# A minibinder on the surface of an RCK C-terminal domain

The surface covered by this binder is a patch of largely nonpolar β-strands, bordered by helices and by a loop bearing a methionine and an aspartate. It belongs to an RCK C-terminal domain-containing protein from Cyanophyceae. The binder, 64 residues long, meets it with two helices and the loop that joins them.

Target sequence: MWEYVTIDHQTVLVTEYNIEAGDTLKGLILAEIAYGYGVVTILYQKPPNESKLMPSDDIKLAVGDRLIVLATINGLKRIENGEIKQPTWQIMIESAPSEYAIFQGANEIVGISGCSINQARELMNNLPGILPKPLYKHQAQRLLITLKKAFVKARLIINN

Starting binder: MSMTKEERYERAIRLLENLPKDGSEFIKRFKASGVKDEIDEMRLIALVIAIKMTLEEAKDVLEQ

Predicted starting complex, target first:
């Protein structure tokens, strides 16, 4: 029997989710399934031996991965239909005052956005620049806060 | 063959030692965001569930 929790009159399930060939979630990072589908990961397992409780947002899902998730029924239905909420927030990294700040900024970008370390380093070594992909609102807000704490100046791109 | 008493204690201790490390990293990142929404609420509930799962595993190991 799976546990459930009620949040604002919506049922949220604790359930297993296994990544199979052709799965909608393949290739997404855990942050993307959280904000794109409302599926929050409790336990991540990559057979045969890797298991991570409270896994990091930048883990990329592959066939054979096994999850225990907290998920809305609507989110699970949207997965079946491939109806991911699209990320729309663009970030510009304006400056970093030191090599240490460049290093920390690259690590934060990887940890929050899931882009490769090579992409993050290339960006941080060629400032100012735009992140290689858009983020969900809360990812973007988290990144701006953590970059500010690392003395990296960044902002949302406000346009049309 | 089942684990020895010492092996069971060591496994339970390791489970309990790792729990604060994983939890403290999550709490640090959670506080750093500054913005809380439905997904952040679910993440906090997920942490509570993860703690319960770890405690139950440690209990089961000790009861063998």
């Amino acid at each position: 029997m799976w546990e459930y929790v009620t949040i604002d009159h919506q049922t949220v399930l604790v359930t297993e989710y296994n990544i199979e060939a052709g799965d909608t979630l393949k290739g997404l990072i855990l942050a993307e399934i959280a904000y794109g589908y409302g599926v929050v990961t409790i336990l991540y397992q990559k057979p045969p031996n890797e298991s991570k409780l409270m896994p990091s947002d930048d883990i990329k899902l592959a066939v054979g991965d096994r999850l225990i998730v907290l998920a809305t029924i609507n989110g699970l239905k949207r997965i079946e239909n491939g109806e991911i909420k699209q990320p729309t927030w663009q970030i510009m990294i304006e400056s970093a005052p030191s090599e240490y700040a460049i290093f920390q900024g690259a690590n934060e970008i990887v940890g929050i956005s899931g882009c490769s370390i090579n992409q993050a380093r290339e960006l941080m070594n060629n400032l100012p620049g735009i992140l290689p992909k858009p983020l969900y609102k809360h990812q973007a807000q988290r990144l701006l806060i953590t970059l500010k704490k690392a003395f990296v100046k960044a902002r949302l791109i406000i346009n049309n | 063959m089942s684990m020895t008493k010492e092996e069971r204690y060591e496994r339970a201790i390791r489970l309990l030692e790792n729990l604060p490390k994983d939890g403290s990293e999550f709490i640090k990142r959670f506080k750093a965001s500054g913005v809380k929404d439905e997904i952040d609420e679910m993440r906090l509930i997920a942490l509570v569930i993860a703690i319960k799962m770890t405690l139950e595993e440690a209990k089961d190991v000790l009861e063998q």

All structures and binding outcomes here come from computation, not from experiment. Each step applies one or two script-chosen swaps to the baseline, the best design up to that point. A numbered "position" always belongs to the binder.

## Step 1. E to K at position 6

With E to K at position 6, the modelled complex seems far more loosely bound. Binder E6, in the first helix, has no lasting contact with the target, yet the lysine variant cannot be placed reliably. The contacts do not explain this, although reversing a charge might disturb the binder's own fold. The starting design remains the baseline.

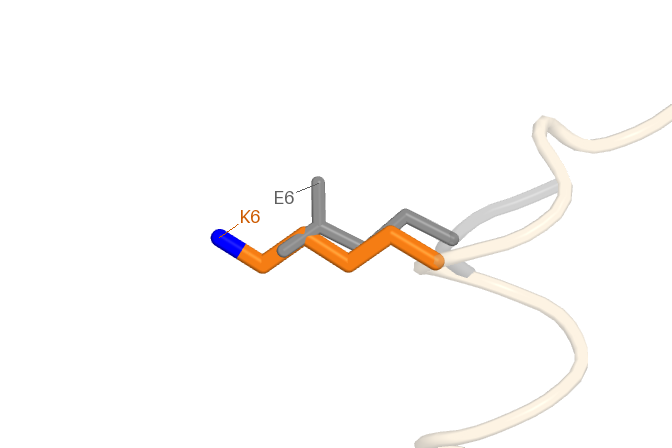
E to K at position 6, with the old side chain gray and the new one orange; target residues, blue in the close-ups, are too distant to appear here. The close-ups each come from a single predicted structure, whose polar contacts are dashed; the text counts only contacts that most of the models share.

## Step 2. R to L at position 43

What R to L at position 43 does is sharply reduce predicted binding. From the second helix, binder R43 forms a salt bridge with target D57, hydrogen-bonds to target Y35 and lies against target V40. Leucine can offer only nonpolar contact, and the variant finds no well-defined placement. The polar end of the arginine probably matters, and the swap is dropped.

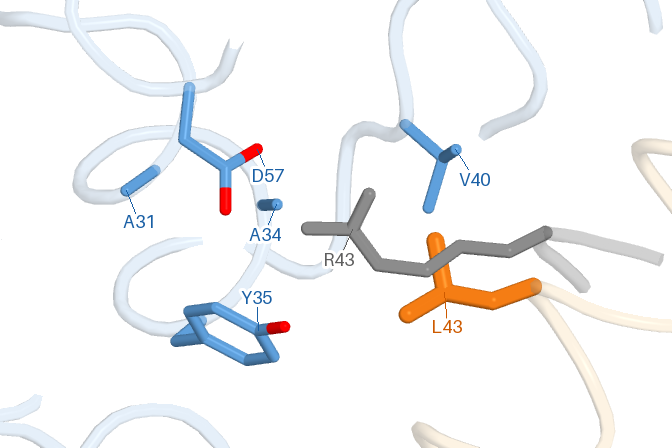
R to L at position 43, among target A31, A34, Y35, V40 and D57.

## Step 3. V to I at position 35, R to K at position 43

The variant with V to I at position 35 and R to K at position 43 shows essentially no change in predicted affinity. In the binder's loop, valine touches target H138 and Q141, while isoleucine keeps only Q141. Lysine loses the hydrogen bond to target Y35 and comes near the positive target R142, but still contacts target V40 and pairs with target D57. Set beside step 2, this suggests that the salt bridge counts for more than the hydrogen bond. The baseline stands.

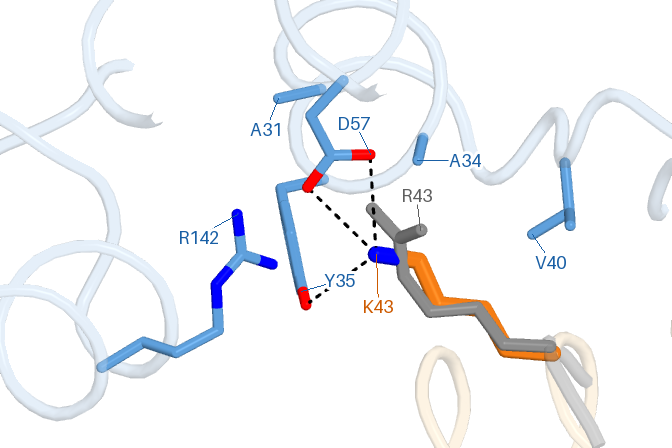
R to K at position 43, with target Y35, V40, D57 and R142.

## Step 4. E to D at position 25, D to Q at position 40

E to D at position 25 and D to Q at position 40 give a design predicted to bind more tightly than the baseline. Position 25, in the first helix, makes no steady target contact in either form. In the second helix, binder D40 only grazes target Y35 and H138, whereas the longer, neutral glutamine rests against that histidine.

Other contacts shift too. Binder D22 meets target L53, binder S33 meets target H138, and binder R29 leaves target R142 and hydrogen-bonds to the backbone of target M54. Hydrogen bonds from binder D37 to target H138 and from binder R43 to target Y35 disappear. Better packing and the parting of two arginines may explain the gain, though neither swap can be credited alone. Both enter the baseline.

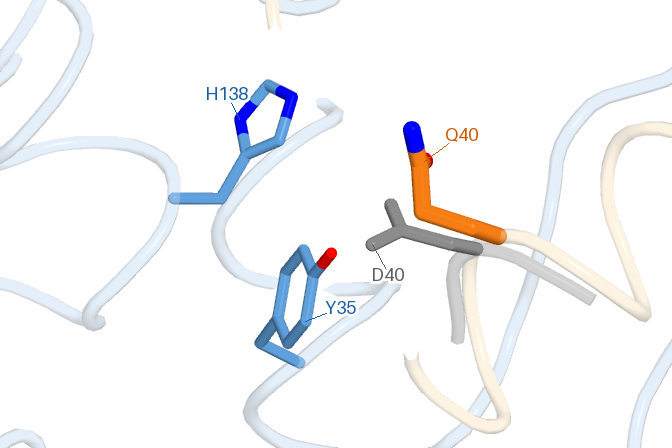
D to Q at position 40, beside target Y35 and H138.

## Step 5. M to N at position 42

Under M to N at position 42, predicted affinity moves steeply downward. Binder M42 reaches from the second helix to target V40, L70 and T72, a mostly nonpolar site. With asparagine, the binder's placement becomes uncertain. A short amide probably fills this space poorly and gives up its water for little return. Methionine stays.

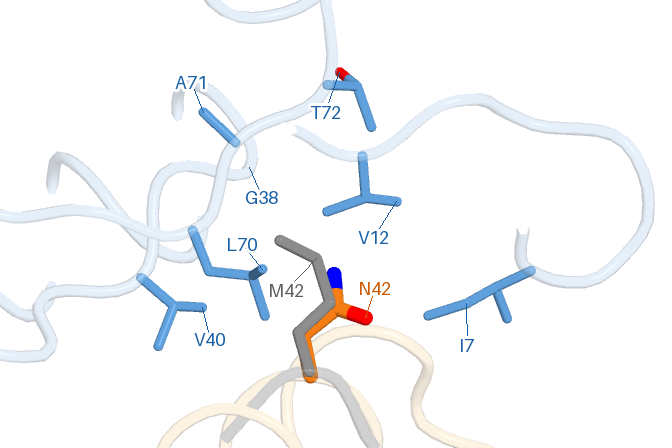
M to N at position 42, facing target V12, V40, L70, A71 and T72.

## Step 6. Q to M at position 40, M to L at position 42

With Q to M at position 40 and M to L at position 42, the modelled complex seems much more loosely bound. Position 40 loses its contact with target H138. Leucine at position 42 keeps target V40 and L70 but trades target T72 for V12. Binder D22 and S33 also lose their packing. Either the missing glutamine or the branched shape of leucine could be responsible, and neither swap is kept.

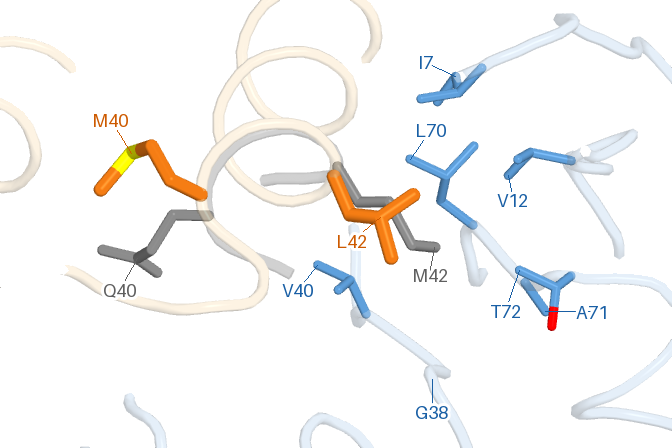
M to L at position 42 and Q to M at position 40, with target V12, V40, L70 and T72.

## Step 7. R to H at position 43, A to M at position 46

What R to H at position 43 and A to M at position 46 do together is greatly reduce expected binding. In the baseline, binder R43 pairs with target D57, and binder A46, one helical turn along, sits against target M54. The variant has no dependable binding geometry. Histidine, shorter and mostly uncharged, is unlikely to sustain the salt bridge, and methionine adds bulk, but this step cannot separate the two effects. Both swaps are discarded.

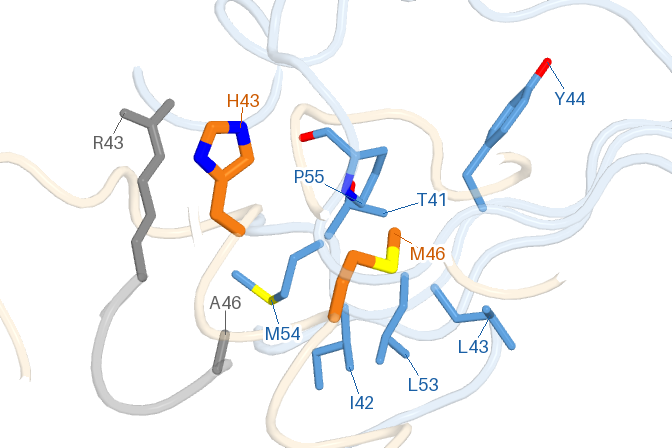
R to H at position 43 and A to M at position 46, overlaid on the earlier design's pose near target I42, L53, M54 and P55.

## Step 8. A to M at position 46

The variant with only A to M at position 46 shows a large loss in predicted affinity. Alanine fits against target M54, while methionine leaves the binder without a convincing placement. The second helix probably lies too close to the target here to admit a long side chain. This swap alone could account for step 7, leaving the effect of histidine unresolved. Alanine is retained.

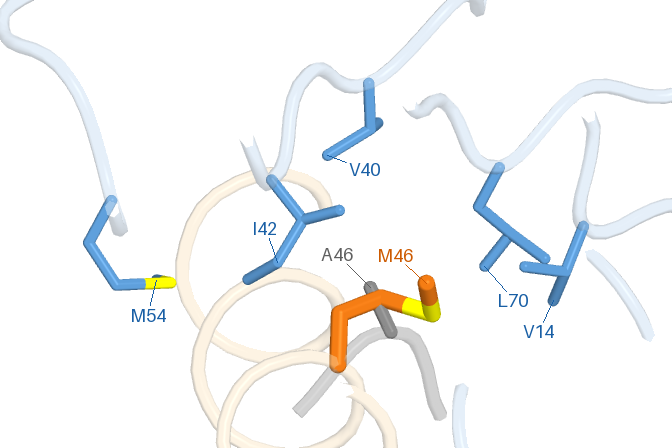
A to M at position 46, among target V14, V40, I42, M54 and L70.

## Step 9. L to K at position 19

L to K at position 19 gives a design predicted to be far looser than the baseline. Binder L19, in the first helix, only brushes target L53, yet the lysine variant does not settle clearly on the target. So light a contact hardly explains the loss; the leucine may instead help hold the binder's helices together. The baseline is unchanged.

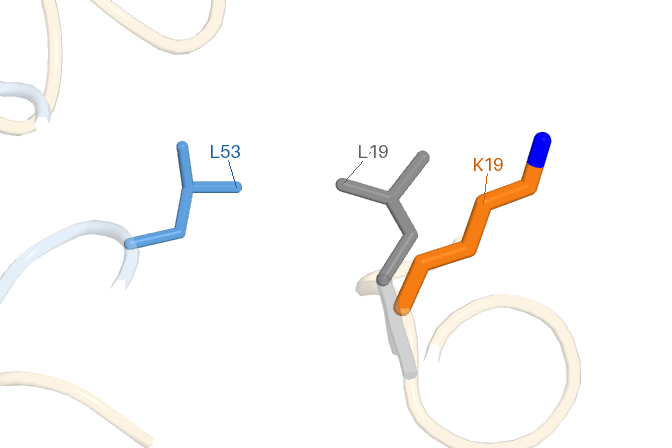
L to K at position 19, overlaid on the earlier design's pose beside target L53.

## Step 10. D to E at position 22, Q to G at position 40

Under D to E at position 22 and Q to G at position 40, computed affinity falls a long way. Binder D22, in the first helix, lies against target L53, which glutamate scarcely reaches. Glycine removes the contact with target H138 and may also destabilize the start of the second helix. As in step 6, losing binder Q40 accompanies a large drop, but a second swap again obscures the cause. Neither is carried forward.

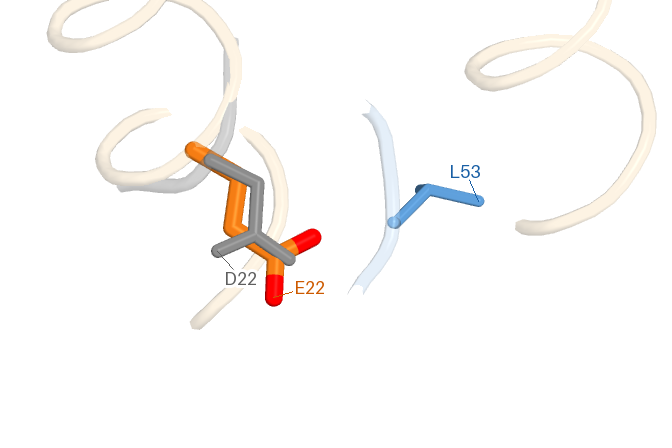
D to E at position 22, next to target L53.

## Step 11. D to N at position 37

With D to N at position 37, the predicted complex seems far less tightly bound. Binder D37, in the loop, rests on target Y35 and hydrogen-bonds to it, while asparagine merely skims target H138. Binder Q40 gains hydrogen bonds to both of those target residues, but binder D22 loses target L53. Since aspartate and asparagine are nearly the same size, the carboxylate itself appears to matter. Aspartate stays.

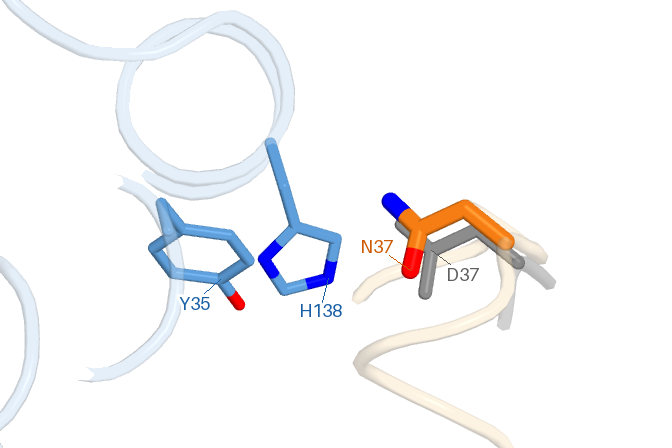
D to N at position 37, with target Y35 and H138.

## Step 12. I to K at position 49

The effect of I to K at position 49 is to cut predicted binding severely. In the second helix, binder I49 covers target V14 and I42 on the strands. Lysine still touches target V14 and gains a salt bridge to target E3, but gives up target I42, while binder S33 and D37 lose their contacts with target H138 and Y35. The new ion pair apparently cannot repay the lost nonpolar packing, and the swap is rejected.

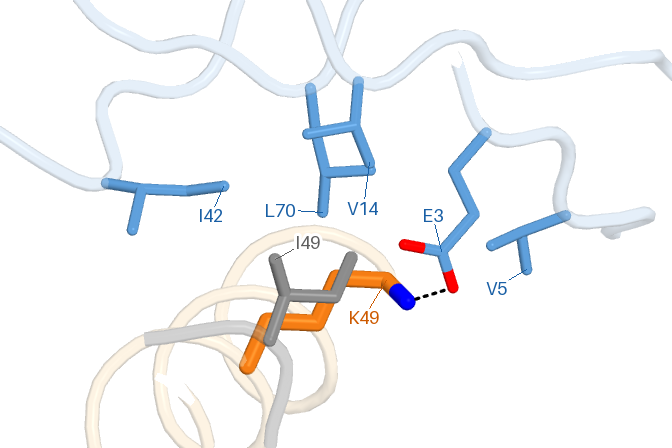
I to K at position 49, over target E3, V5, V14, I42 and L70.

## Step 13. I to Y at position 39, A to Y at position 46

The variant with I to Y at position 39 and A to Y at position 46 shows a heavy loss in computed affinity. Binder I39, early in the second helix, normally meets target A34 and Y35, and binder A46 meets target M54. With both tyrosines, no reliable complex emerges. Crowding at position 46 would agree with step 8, though position 39 may contribute. The baseline holds.

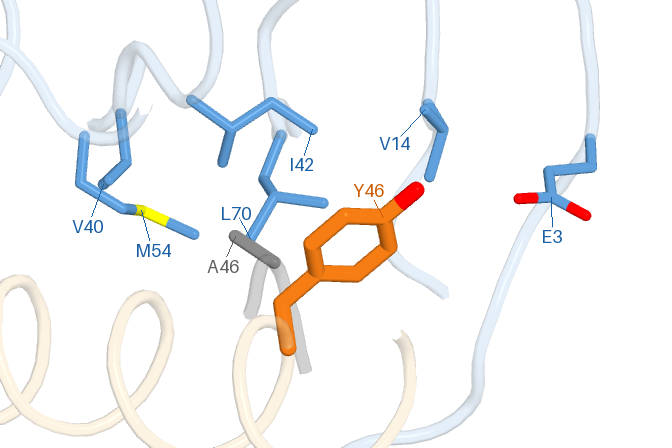
A to Y at position 46, among target V14, V40, I42, M54 and L70.

## Step 14. I to K at position 39

I to K at position 39 yields a design expected to bind much more weakly than the baseline. Isoleucine lies against target A34 and Y35, on a helix flanking the strands, whereas the lysine variant has no clear bound arrangement. A methyl group and an aromatic ring probably suit a compact nonpolar partner better than a flexible, charged one. The swap is set aside.

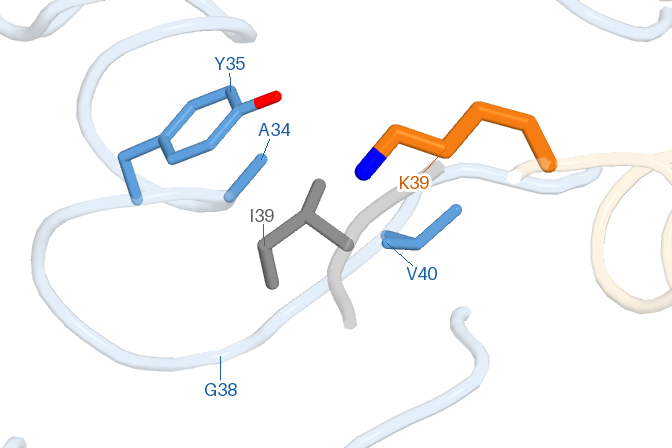
I to K at position 39, overlaid on the earlier design's pose with target A34, Y35, G38 and V40.

## Step 15. A to P at position 32, E to D at position 38

Under A to P at position 32 and E to D at position 38, modelled affinity moves sharply downward. Binder A32 lightly touches target I145, and proline loses that contact. Binder E38 grazes target Q10, whereas aspartate sits near the similarly negative target D8. Binder M42 gains target A71, but binder R29 loses its hydrogen bond to target M54, and binder S33 and V35 come away from target H138. Distortion of the first helix by proline and charge repulsion are both plausible causes. Neither swap is kept.

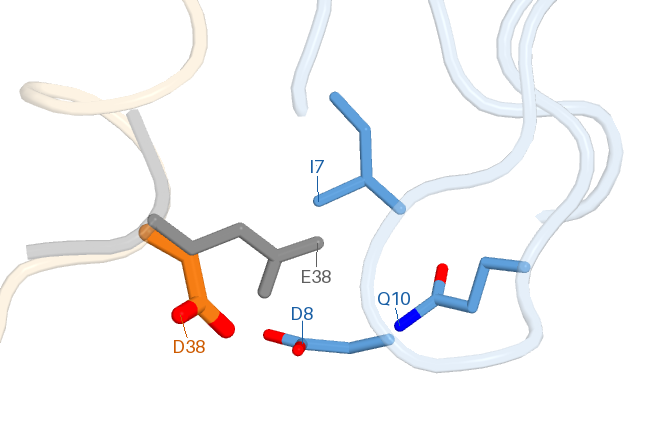
E to D at position 38, near target I7, D8 and Q10.

## Step 16. M to E at position 53

With M to E at position 53, the computed complex seems much looser. Binder M53, further along the second helix, leans on target I68. Glutamate abandons that contact and brings its negative charge close to target E3, so lost packing and repulsion probably act together. Methionine remains.

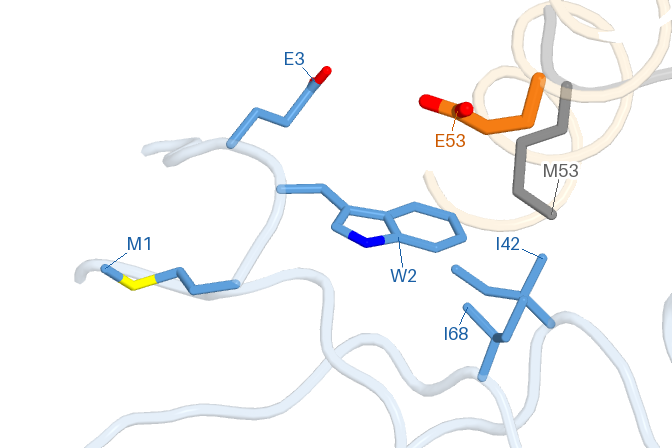
M to E at position 53, with target W2, E3, I42 and I68.

## Step 17. E to N at position 41, I to L at position 45

What E to N at position 41 and I to L at position 45 do is reduce predicted binding, plainly but not drastically. Both lie in the second helix. Asparagine loses the glutamate's faint contact with target I7, while leucine meets target I7 and L70 as isoleucine does. Binder D22 also slips off target L53. The preserved nonpolar contacts may limit the damage, whose source remains unclear. The baseline stays.

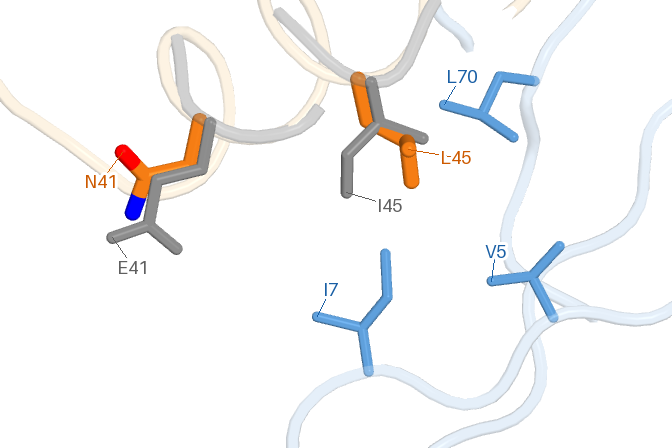
I to L at position 45 and E to N at position 41, with target V5, I7 and L70.

## Step 18. I to V at position 39

The variant with I to V at position 39 shows a large loss in expected affinity. Valine, one carbon smaller, still contacts target A34 and Y35. Elsewhere, binder Q40 gains a hydrogen bond to target Y35 and binder M42 reaches target A71, but binder R29 and D37 lose their hydrogen bonds and binder D22 leaves target L53. Such scattered changes suggest that the size of isoleucine helps set how the whole binder sits. Isoleucine is retained.

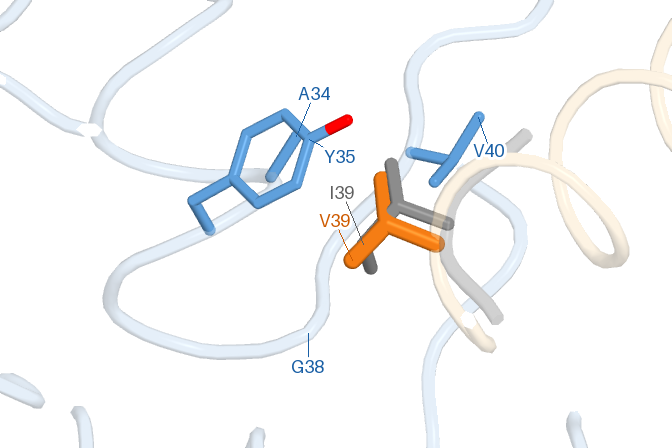
I to V at position 39, beside target A34, Y35, G38 and V40.

## Step 19. V to P at position 35

V to P at position 35 gives a design predicted to be tighter than the baseline. Valine rests against target H138 and Q141, which proline only brushes. Nearby, however, binder S33 exchanges its packing against target H138 for a hydrogen bond from its own backbone to that residue. Proline restricts backbone rotation and may hold the loop in a shape that favors this bond. The swap is carried forward.

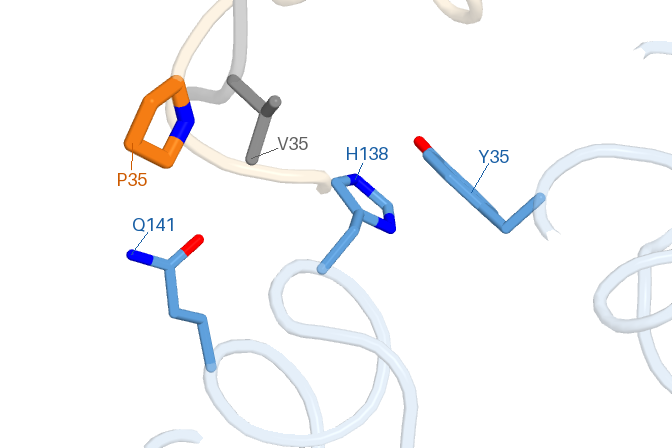
V to P at position 35, with target Y35, H138 and Q141.

## The resulting design

The best design is that of step 19. It carries E to D at position 25, V to P at position 35 and D to Q at position 40. It is predicted to bind far more tightly than the starting binder, and its interface is modelled with confidence.

Final binder: MSMTKEERYERAIRLLENLPKDGSDFIKRFKASGPKDEIQEMRLIALVIAIKMTLEEAKDVLEQ

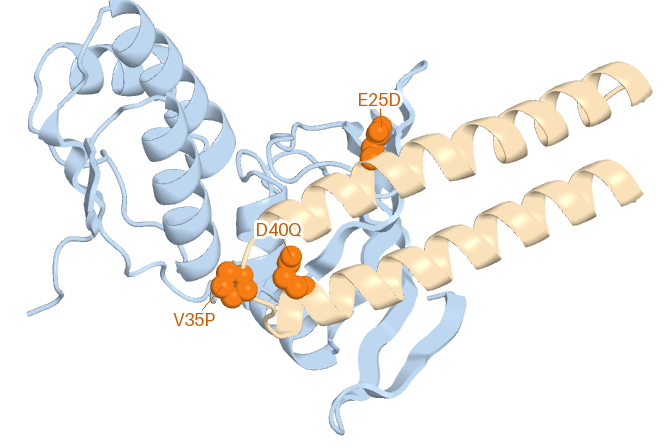
The whole final complex, with the target pale blue, the binder pale orange and the side chains that differ from the start as orange spheres.

## What this target wants from a binder

The predictions favor a helix with a closely fitted nonpolar face. That means isoleucine at position 39 against target A34 and Y35, methionine at position 42 against target V40 and L70, and hydrophobic side chains at positions 45, 49 and 53 along the strands. Position 46 does best as a small alanine beside target M54, which binder F26, L47 and A50 also surround.

Around this face, they favor a long, positive side chain at position 43 to pair with target D57, aspartate at position 37 for target Y35, and proline in the loop at position 35. Glutamine at position 40, against target H138, also appears useful, although it is never tested alone.

The predictions disfavor charged or polar groups on the nonpolar face, even when a salt bridge results, as well as added bulk at position 46 and a smaller side chain at position 39. They also disfavor lysine at positions 6 and 19, where the original residues have little or no contact with the target and may serve the binder's own fold.